# Shaping a nanobody to a helix-and-loop patch on a response regulator

A leucine projecting from one of the target's helices was the landmark of this site, and all three CDR loops of the starting nanobody touched it. The target was a two-component system response regulator from Caulobacter vibrioides, possibly just one domain of it. All structures and outcomes here were predicted by computer, and none was tested experimentally.

Target: MPPAVIAVIDDDALVRAAIASLIRSYDYQTIVFASAAEFLATPPEAVSCIVSDLQMPELTGLDLARALHAADGPPLILMTAHSTPSARQDAADAGVRAVLEKPLDPEVLVAVIRDAITDRA

Starting nanobody: QVQLQESGGGLVQAGGSLRLSCAASGIIFGILAMAWYRQTPGKQRERIAIIVPGDKTDYVDSVKGRFTISRDDAKNTMYLQMNSLIPEDTAVYYCNLLIRRRGKFPNFWGRGTQVTVSS

Predicted starting complex, target first:
Amino acid sequence: MPPAVIAVIDDDALVRAAIASLIRSYDYQTIVFASAAEFLATPPEAVSCIVSDLQMPELTGLDLARALHAADGPPLILMTAHSTPSARQDAADAGVRAVLEKPLDPEVLVAVIRDAITDRA
Amino acid sequence: QVQLQESGGGLVQAGGSLRLSCAASGIIFGILAMAWYRQTPGKQRERIAIIVPGDKTDYVDSVKGRFTISRDDAKNTMYLQMNSLIPEDTAVYYCNLLIRRRGKFPNFWGRGTQVTVSS
Repeated sequence: MPPAVIAVIDDDALVRAAIASLIRSYDYQTIVFASAAEFLATPPEAVSCIVSDLQMPELTGLDLARALHAADGPPLILMTAHSTPSARQDAADAGVRAVLEKPLDPEVLVAVIRDAITDRA
Repeated sequence: QVQLQESGGGLVQAGGSLRLSCAASGIIFGILAMAWYRQTPGKQRERIAIIVPGDKTDYVDSVKGRFTISRDDAKNTMYLQMNSLIPEDTAVYYCNLLIRRRGKFPNFWGRGTQVTVSS
């Protein structure tokens, strides 16, 4: 059986590569994107879960979450260097599965990914 | 079944403006994104503008500040306002619609409309 494919979206190339490598070390496949717009050029059903930076130019991770929520798309997890109570509430309203603060704890990230994929049924 | 029809292309002098329209027909719900692409001969088709629910947009650097994507849900129509056109904008322009269908998100494409910018 092929492993689940996780999308990693971050406009910082070094962070994007580091997070993708981390996720692959737990036997997932990854597809990486520099922006939400790049992700949307790929069929969303190609991935089981999305891990996206919150703060990105133009389309934010929250903008993407809202669009996916409205269209019943794949589950999304947000990453941020600093969360605020209003950002956490907006994420919850947009159906975001978790908001994780950078630097990420690998075990927490993988647990949240696994739960998001499992609960998608 | 879903059909997209572009219009508004043509020949225009550099510095001029055009407004492209994309009329969508058929069963349309669950829109995830709408976009404009362009293609010049011998090059890959390039997405230049995208709009998502909530009217949030993204543009490639080469068109930022000059092009504006918008939509009119009542008319099932998307627009691309193109200002300050330069010869490098010469291309076939395609509209694209990404919608939810039976648990998948197929892309639908128009036939394209030619825009030619003369110097």

Numbering runs sequentially along each chain, without an antibody scheme. The leucine, target L40, met binder L32, I50 and L98. The binder's CDR2 also reached target E58, L59, D63 and A67, while CDR3 lay against the target loop at D72 and G73. Every change was made in the binder, and each mutant was built on and compared with the current lead, the best design up to that point.

## CDR3 and the loops around target D72 and E45

The first mutant, R to Y at position 100 in CDR3, came out far ahead in the prediction. The arginine had formed a salt bridge with target D72. The tyrosine gave that up, but lay across D72, G73 and P74 and hydrogen-bonded to target R120. Binder F105 also gained target F39 and V47, and binder A33 reached L40. A flat ring probably suited this glycine-proline surface better than a flexible charged chain. This mutant became the current lead.

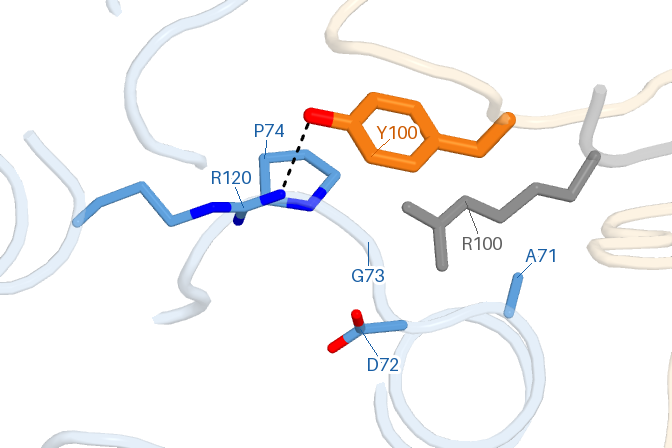
R to Y at position 100, with the old side chain gray, the new one orange, and target A71, D72, G73, P74 and R120 blue. These views use one predicted model apiece and draw its polar contacts as dashes; some don't hold up in repeat predictions, and the text doesn't count them.

Changing K to R at position 104, also in CDR3, made no appreciable predicted difference. The lysine had grazed target E45 and A46, and the arginine only brushed E45, so one peripheral positive charge replaced another. The lysine stayed.

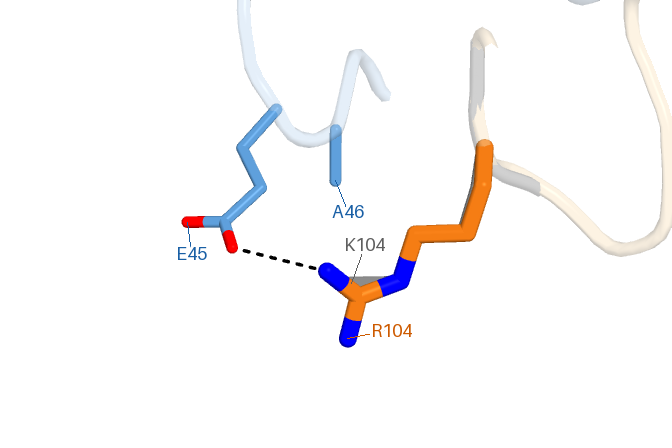
K to R at position 104, near target E45 and A46.

L to I at position 32, K to R at position 56 and F to G at position 105 were together predicted to be severely damaging. In the lead, L32 of CDR1 rested on target L40, A67 and L68, K56 of CDR2 on D63, and F105 on F39, P43, V47 and P74. The mutant could not be placed reliably. Removing the whole aromatic side chain was the most drastic change, though its share was not isolated.

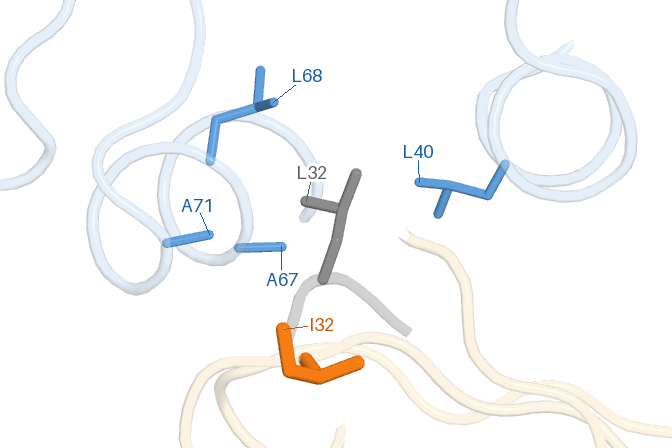
L to I at position 32, overlaid on the earlier pose, with target L40, A67, L68 and A71.

A mutant with P to V at position 53, Y to K at position 100 and K to H at position 104 fell far behind in the prediction. Its orientation was uncertain, leaving only the old contacts to interpret. Binder P53 had touched target A67 and A70, and K104 had done little. A lysine at 100 lacked the ring that covered G73 and P74, and might have been repelled by target R120.

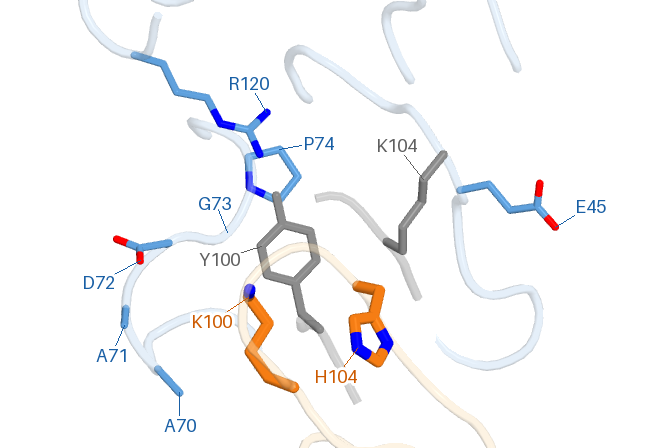
Y to K at position 100 and K to H at position 104, with target E45, D72, G73, P74 and R120.

## The helix carrying target L40

L to N at position 98 in CDR3 was predicted to be tolerated, with no clear gain. The leucine had covered target L40 and P43, whereas the asparagine touched A41 and hydrogen-bonded to its backbone. Binder I50 and V52 gained contacts on this helix, but binder L32 left A67 and binder R47 lost its hydrogen bond to the A37 backbone. Gains and losses apparently balanced, and the lead was unchanged.

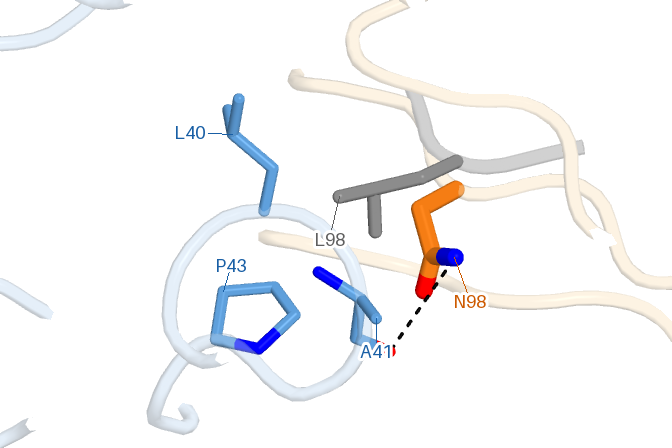
L to N at position 98, beside target L40, A41 and P43.

The predicted effect of L to V at position 32, A to I at position 33, I to V at position 50 and K to Y at position 56 was strongly negative. The first three positions had all touched target L40, and K56 had met D63. No dependable arrangement emerged. Reshaping so much of the surface around the leucine may have spoiled the fit, even though those side chains stayed hydrophobic.

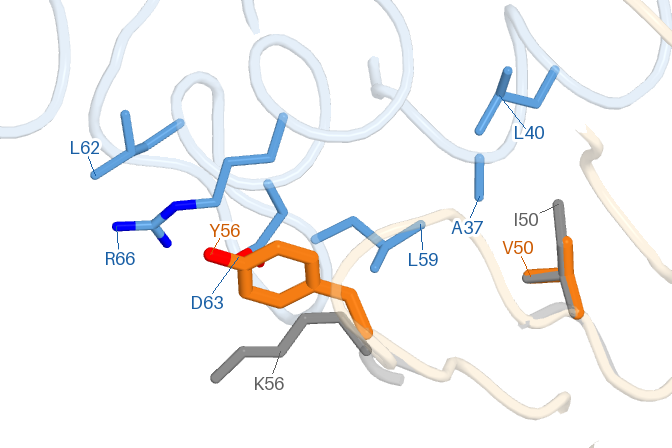
K to Y at position 56 and I to V at position 50, overlaid on the earlier pose, with target A37, L40, L59 and D63.

Combining L to N at position 98, K to R at position 104 and N to S at position 107 was predicted to boost binding. N98 now hydrogen-bonded to the backbone of both target L40 and A41, plausibly because an amide can satisfy the free carbonyls at a helix end. R104 formed a salt bridge with target E45, while position 107 in CDR3 had no lasting contact before or after. The first two changes had each been neutral alone, so the gain belonged to the combination, which became the current lead.

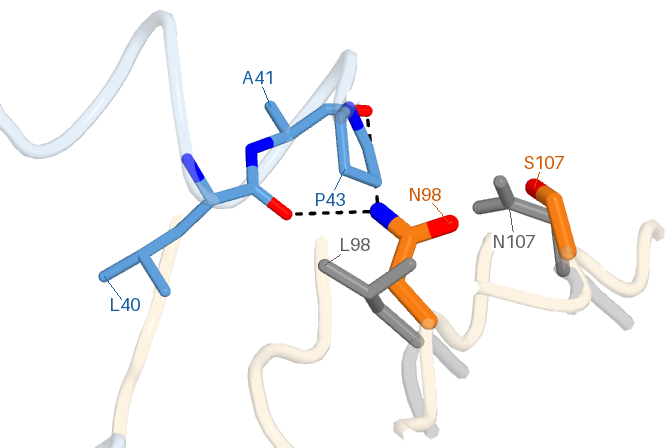
L to N at position 98 and N to S at position 107, with target L40, A41 and P43.

L to S at position 32, Y to S at position 100 and F to S at position 105 were predicted to diminish binding sharply. These residues had covered target L40, L68 and A71, the D72 to P74 loop, and the patch around F39. Small polar serines presumably left those surfaces bare, and the complex could not be modelled with confidence.

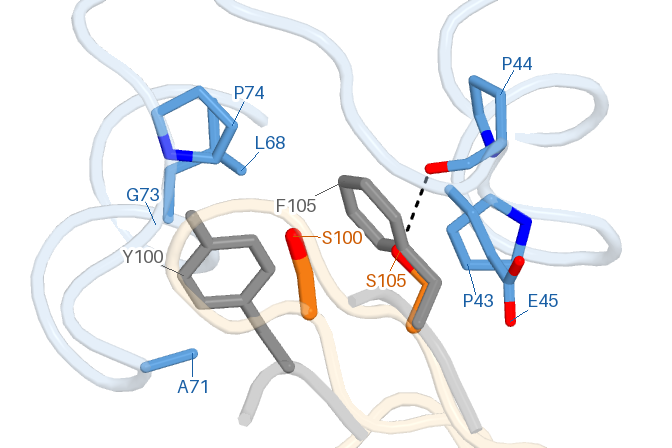
F to S at position 105 and Y to S at position 100, with target P43, P44, L68, G73 and P74.

## CDR2 and target E58

V to T at position 52, P to I at position 53, D to S at position 58 and P to L at position 106 were jointly predicted to be advantageous. Binder D58 had sat close to target E58, negative charge against negative charge. The serine hydrogen-bonded to that glutamate instead, and the backbone of binder Y59 did so too. T52 kept target L59 but lost L40, I53 kept A67 but lost A70, and position 106 in CDR3 remained out of steady contact. Relief of repulsion was an attractive explanation, although no mutant tested it alone. All four changes passed into the current lead.

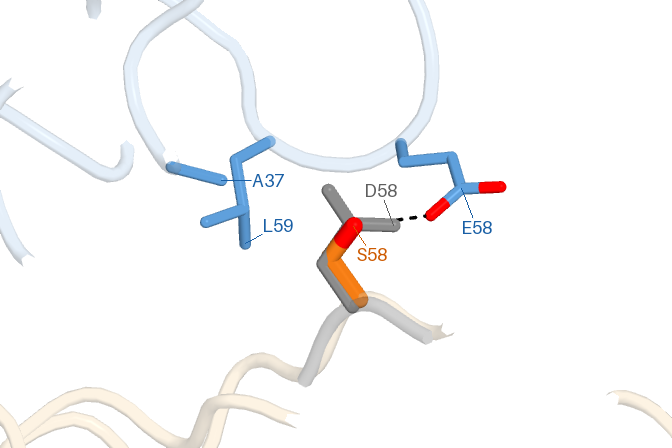
D to S at position 58, beside target A37, E58 and L59.

## CDR3 between target F39 and P74

With N to E at position 96, N to D at position 98 and F to L at position 105, the design came out far behind in the prediction and had no trustworthy placement. Binder N96 had only skimmed target A41. Unlike asparagine, a charged aspartate at 98 could not donate a side-chain hydrogen bond to backbone carbonyls. The leucine also replaced a ring that had spanned target F39, P43, P44, A46, V47 and P74.

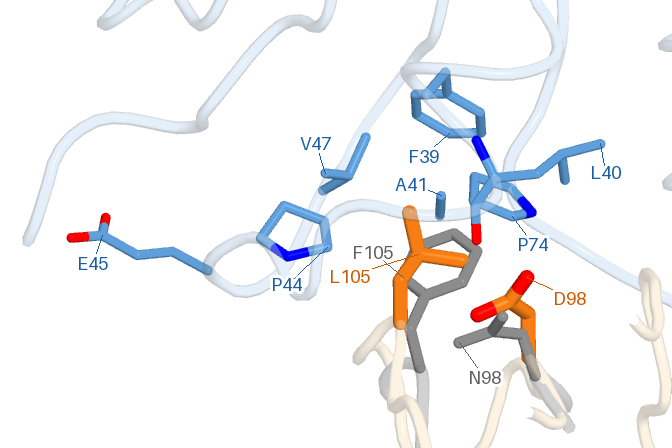
F to L at position 105 and N to D at position 98, with target F39, L40, A41, V47 and P74.

The prediction was also heavily negative for Y to K at position 100, G to E at position 103 and F to D at position 105. Binder G103 had lain at the fringe, near target A46 and R120. The binding geometry was unresolved, but charges had replaced both aromatic rings, and an aspartate would likely be costly to bury in the nonpolar patch by F39.

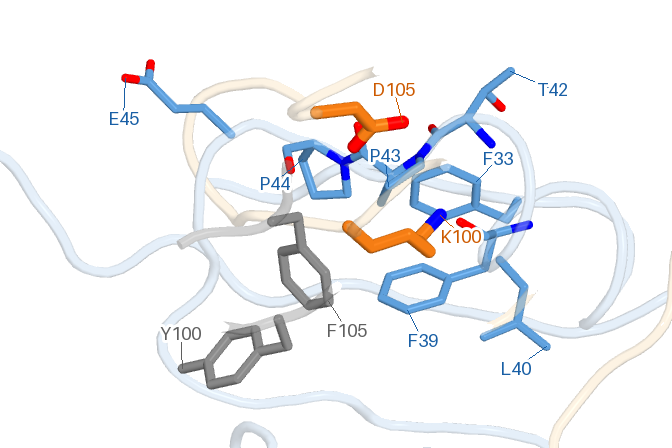
F to D at position 105 and Y to K at position 100, overlaid on the earlier pose, with target F39, L40, P43 and P44.

Reverting R to K at position 104 left predicted binding essentially level. The lysine kept the salt bridge with target E45, suggesting that either positive side chain could serve. The lead retained arginine.

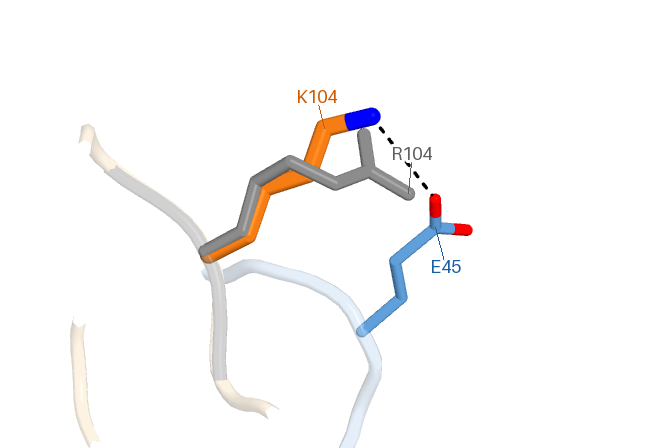
R to K at position 104, beside target E45.

## Across the interface, from target E58 to the CDR3 site

G to L at position 30, T to L at position 52 and S to R at position 58 were predicted to do substantial damage. L30 in CDR1 pressed on target A71, which the glycine had scarcely reached. L52 added target A37 and L40, and R58 replaced the serine's hydrogen bond with a salt bridge to E58. However, binder L32 lost target L68 and A71, and binder R47 lost A37. The larger side chains may have shifted the nanobody, so attractive new contacts did not guarantee a better design.

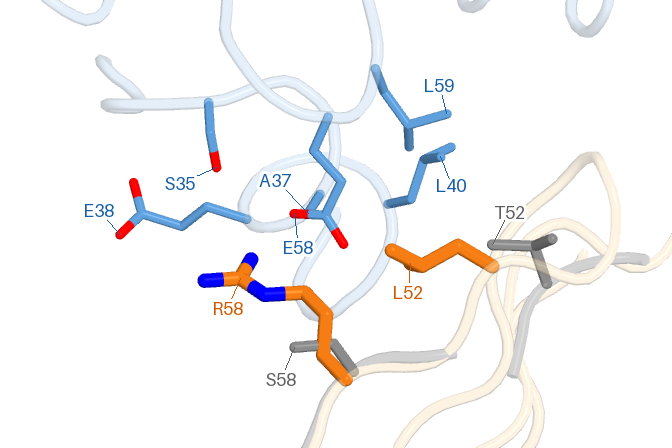
S to R at position 58 and T to L at position 52, with the old binder overlaid on the new pose, near target A37, L40, E58 and L59.

On its own, F to L at position 105 was predicted to diminish binding greatly. The leucine kept target F39, P43 and P44 but lost A46, V47 and P74, along with the backbone hydrogen bond to E45. Binder N98 and R104 lost packing as well. Hydrophobicity alone was apparently insufficient, and the phenylalanine's size and flat shape probably held this stretch of CDR3 in place.

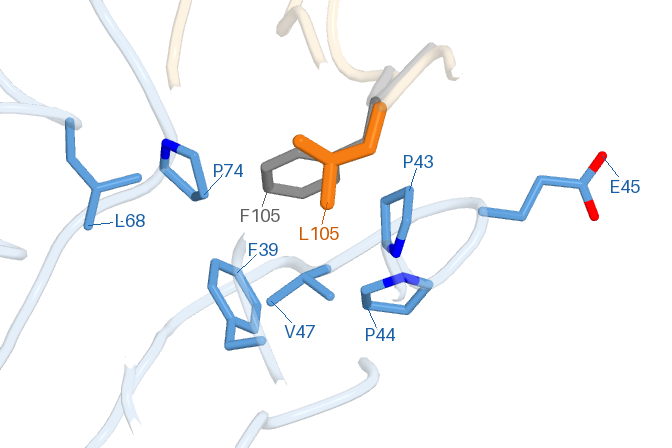
F to L at position 105, among target F39, P43, P44, E45, V47 and P74.

Another mutant carried I to R at position 50, S to R at position 58, G to D at position 103 and F to Y at position 105, and it trailed far behind in the prediction. No convincing complex was obtained. The arginine at 50 put a charge where isoleucine had covered target A37, L40 and A41, and the tyrosine added a hydroxyl at a nonpolar patch. Either might have hurt, as might the other two changes.

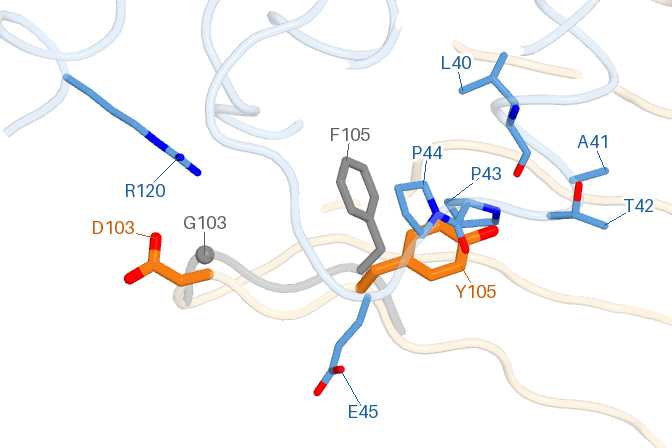
F to Y at position 105 and G to D at position 103, overlaid on the earlier pose, with target L40, P43, P44, E45 and R120.

L to D at position 32, Y to F at position 100 and G to P at position 103 had a large negative predicted effect. Binder D32 lost target L68 and A71 and placed its charge against L40. F100 still covered D72 to P74 but had no hydroxyl to bond with target R120. P103 stayed peripheral, though proline could have constrained the loop. These possible costs could not be separated.

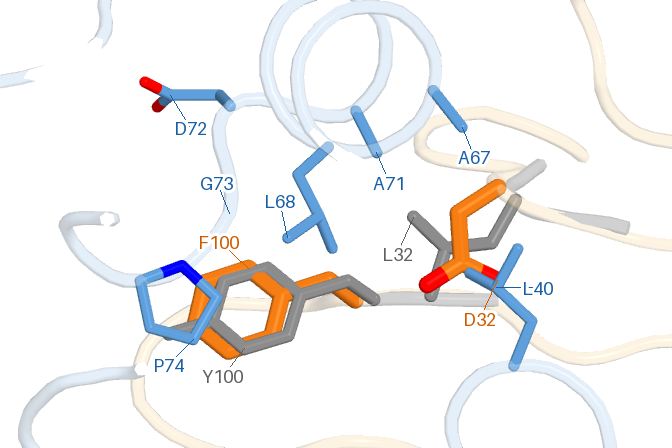
Y to F at position 100 and L to D at position 32, with target L40, L68, A71, D72, G73 and P74.

A steep drop in predicted binding followed I to F at position 53, Y to W at position 100, G to L at position 103 and F to M at position 105. F53 touched target A70 instead of A67, W100 lost D72 and the bond to R120, and L103 made no lasting contact. M105 held only target F39 and P44, echoing the reduced coverage seen with leucine.

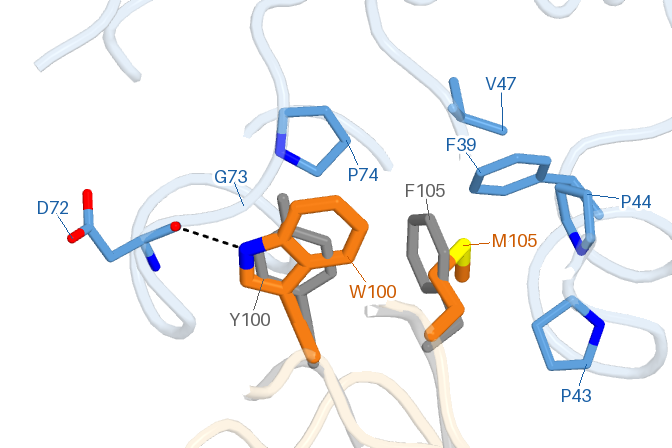
F to M at position 105 and Y to W at position 100, with target F39, P44, V47, D72, G73 and P74.

N to Y at position 98, Y to S at position 100 and F to L at position 105 were predicted to be highly damaging, and the mutant's position on the target was unclear. The changes removed the amide that bonded to the target L40 and A41 backbone and the ring over G73 and P74. They also included the leucine at 105, already costly by itself.

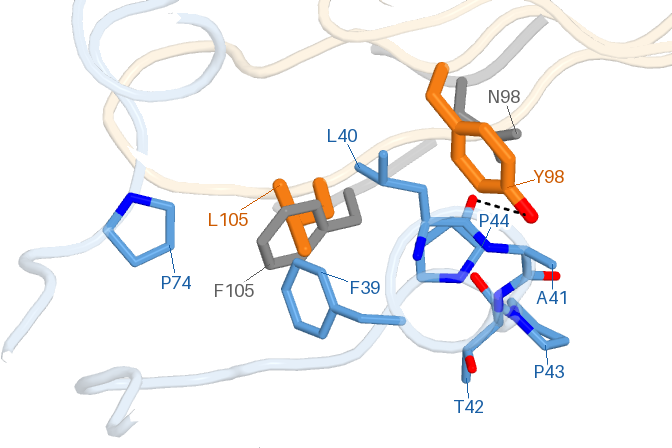
F to L at position 105 and N to Y at position 98, with target F39, L40, A41, P43 and P74.

## CDR1 and the helix from target A67 to A71

L to V at position 32 was predicted to be tolerated, leaving the design about level with the lead. The valine touched target A67 instead of L68 and A71, while binder T52 gained A67. Binder F105 gained target L68 but lost A46 and V47. Neighbouring residues apparently compensated for the smaller side chain, and the leucine was kept.

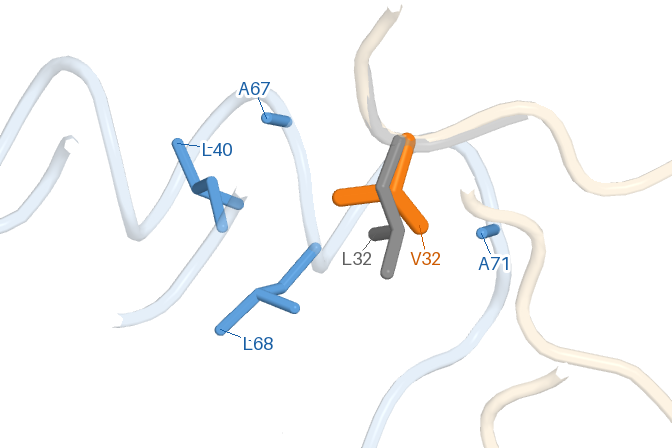
L to V at position 32, near target L40, A67, L68 and A71.

## The whole interface

The best design overall differed from the start by T52, I53, S58, N98, Y100, R104, L106 and S107. It came out far ahead of the starting nanobody in the prediction, with a confidently modelled interface.

Final nanobody: QVQLQESGGGLVQAGGSLRLSCAASGIIFGILAMAWYRQTPGKQRERIAIITIGDKTSYVDSVKGRFTISRDDAKNTMYLQMNSLIPEDTAVYYCNLNIYRRGRFLSFWGRGTQVTVSS

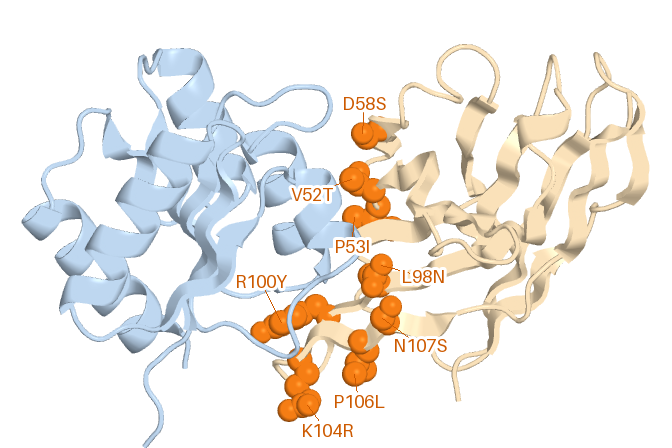
The final complex, with the target pale blue, the binder pale orange and the side chains that differ from the start as orange spheres.

The predictions favored two aromatic anchors in CDR3, each supported by a single-change mutant. Binder position 100 suited tyrosine, with its ring over target D72 to P74 and its hydroxyl toward R120. Position 105 suited phenylalanine, spanning target F39, P43, P44 and P74. Every mutant that replaced Y100 or F105 fell far behind, although most carried other changes too.

Around these anchors, the favored design kept nonpolar side chains at binder positions 32 and 50, facing the target helices, and valine could stand in at 32. Asparagine at 98 bonded to the backbone of target L40 and A41, and a small neutral serine at 58 met target E58, though both were favored only in combinations. Arginine or lysine at 104 paired with target E45. The predictions argued against shrinking the anchors and, less conclusively, against putting charges on the nonpolar patches or crowding CDR2 with bulky side chains, even when that bought a salt bridge.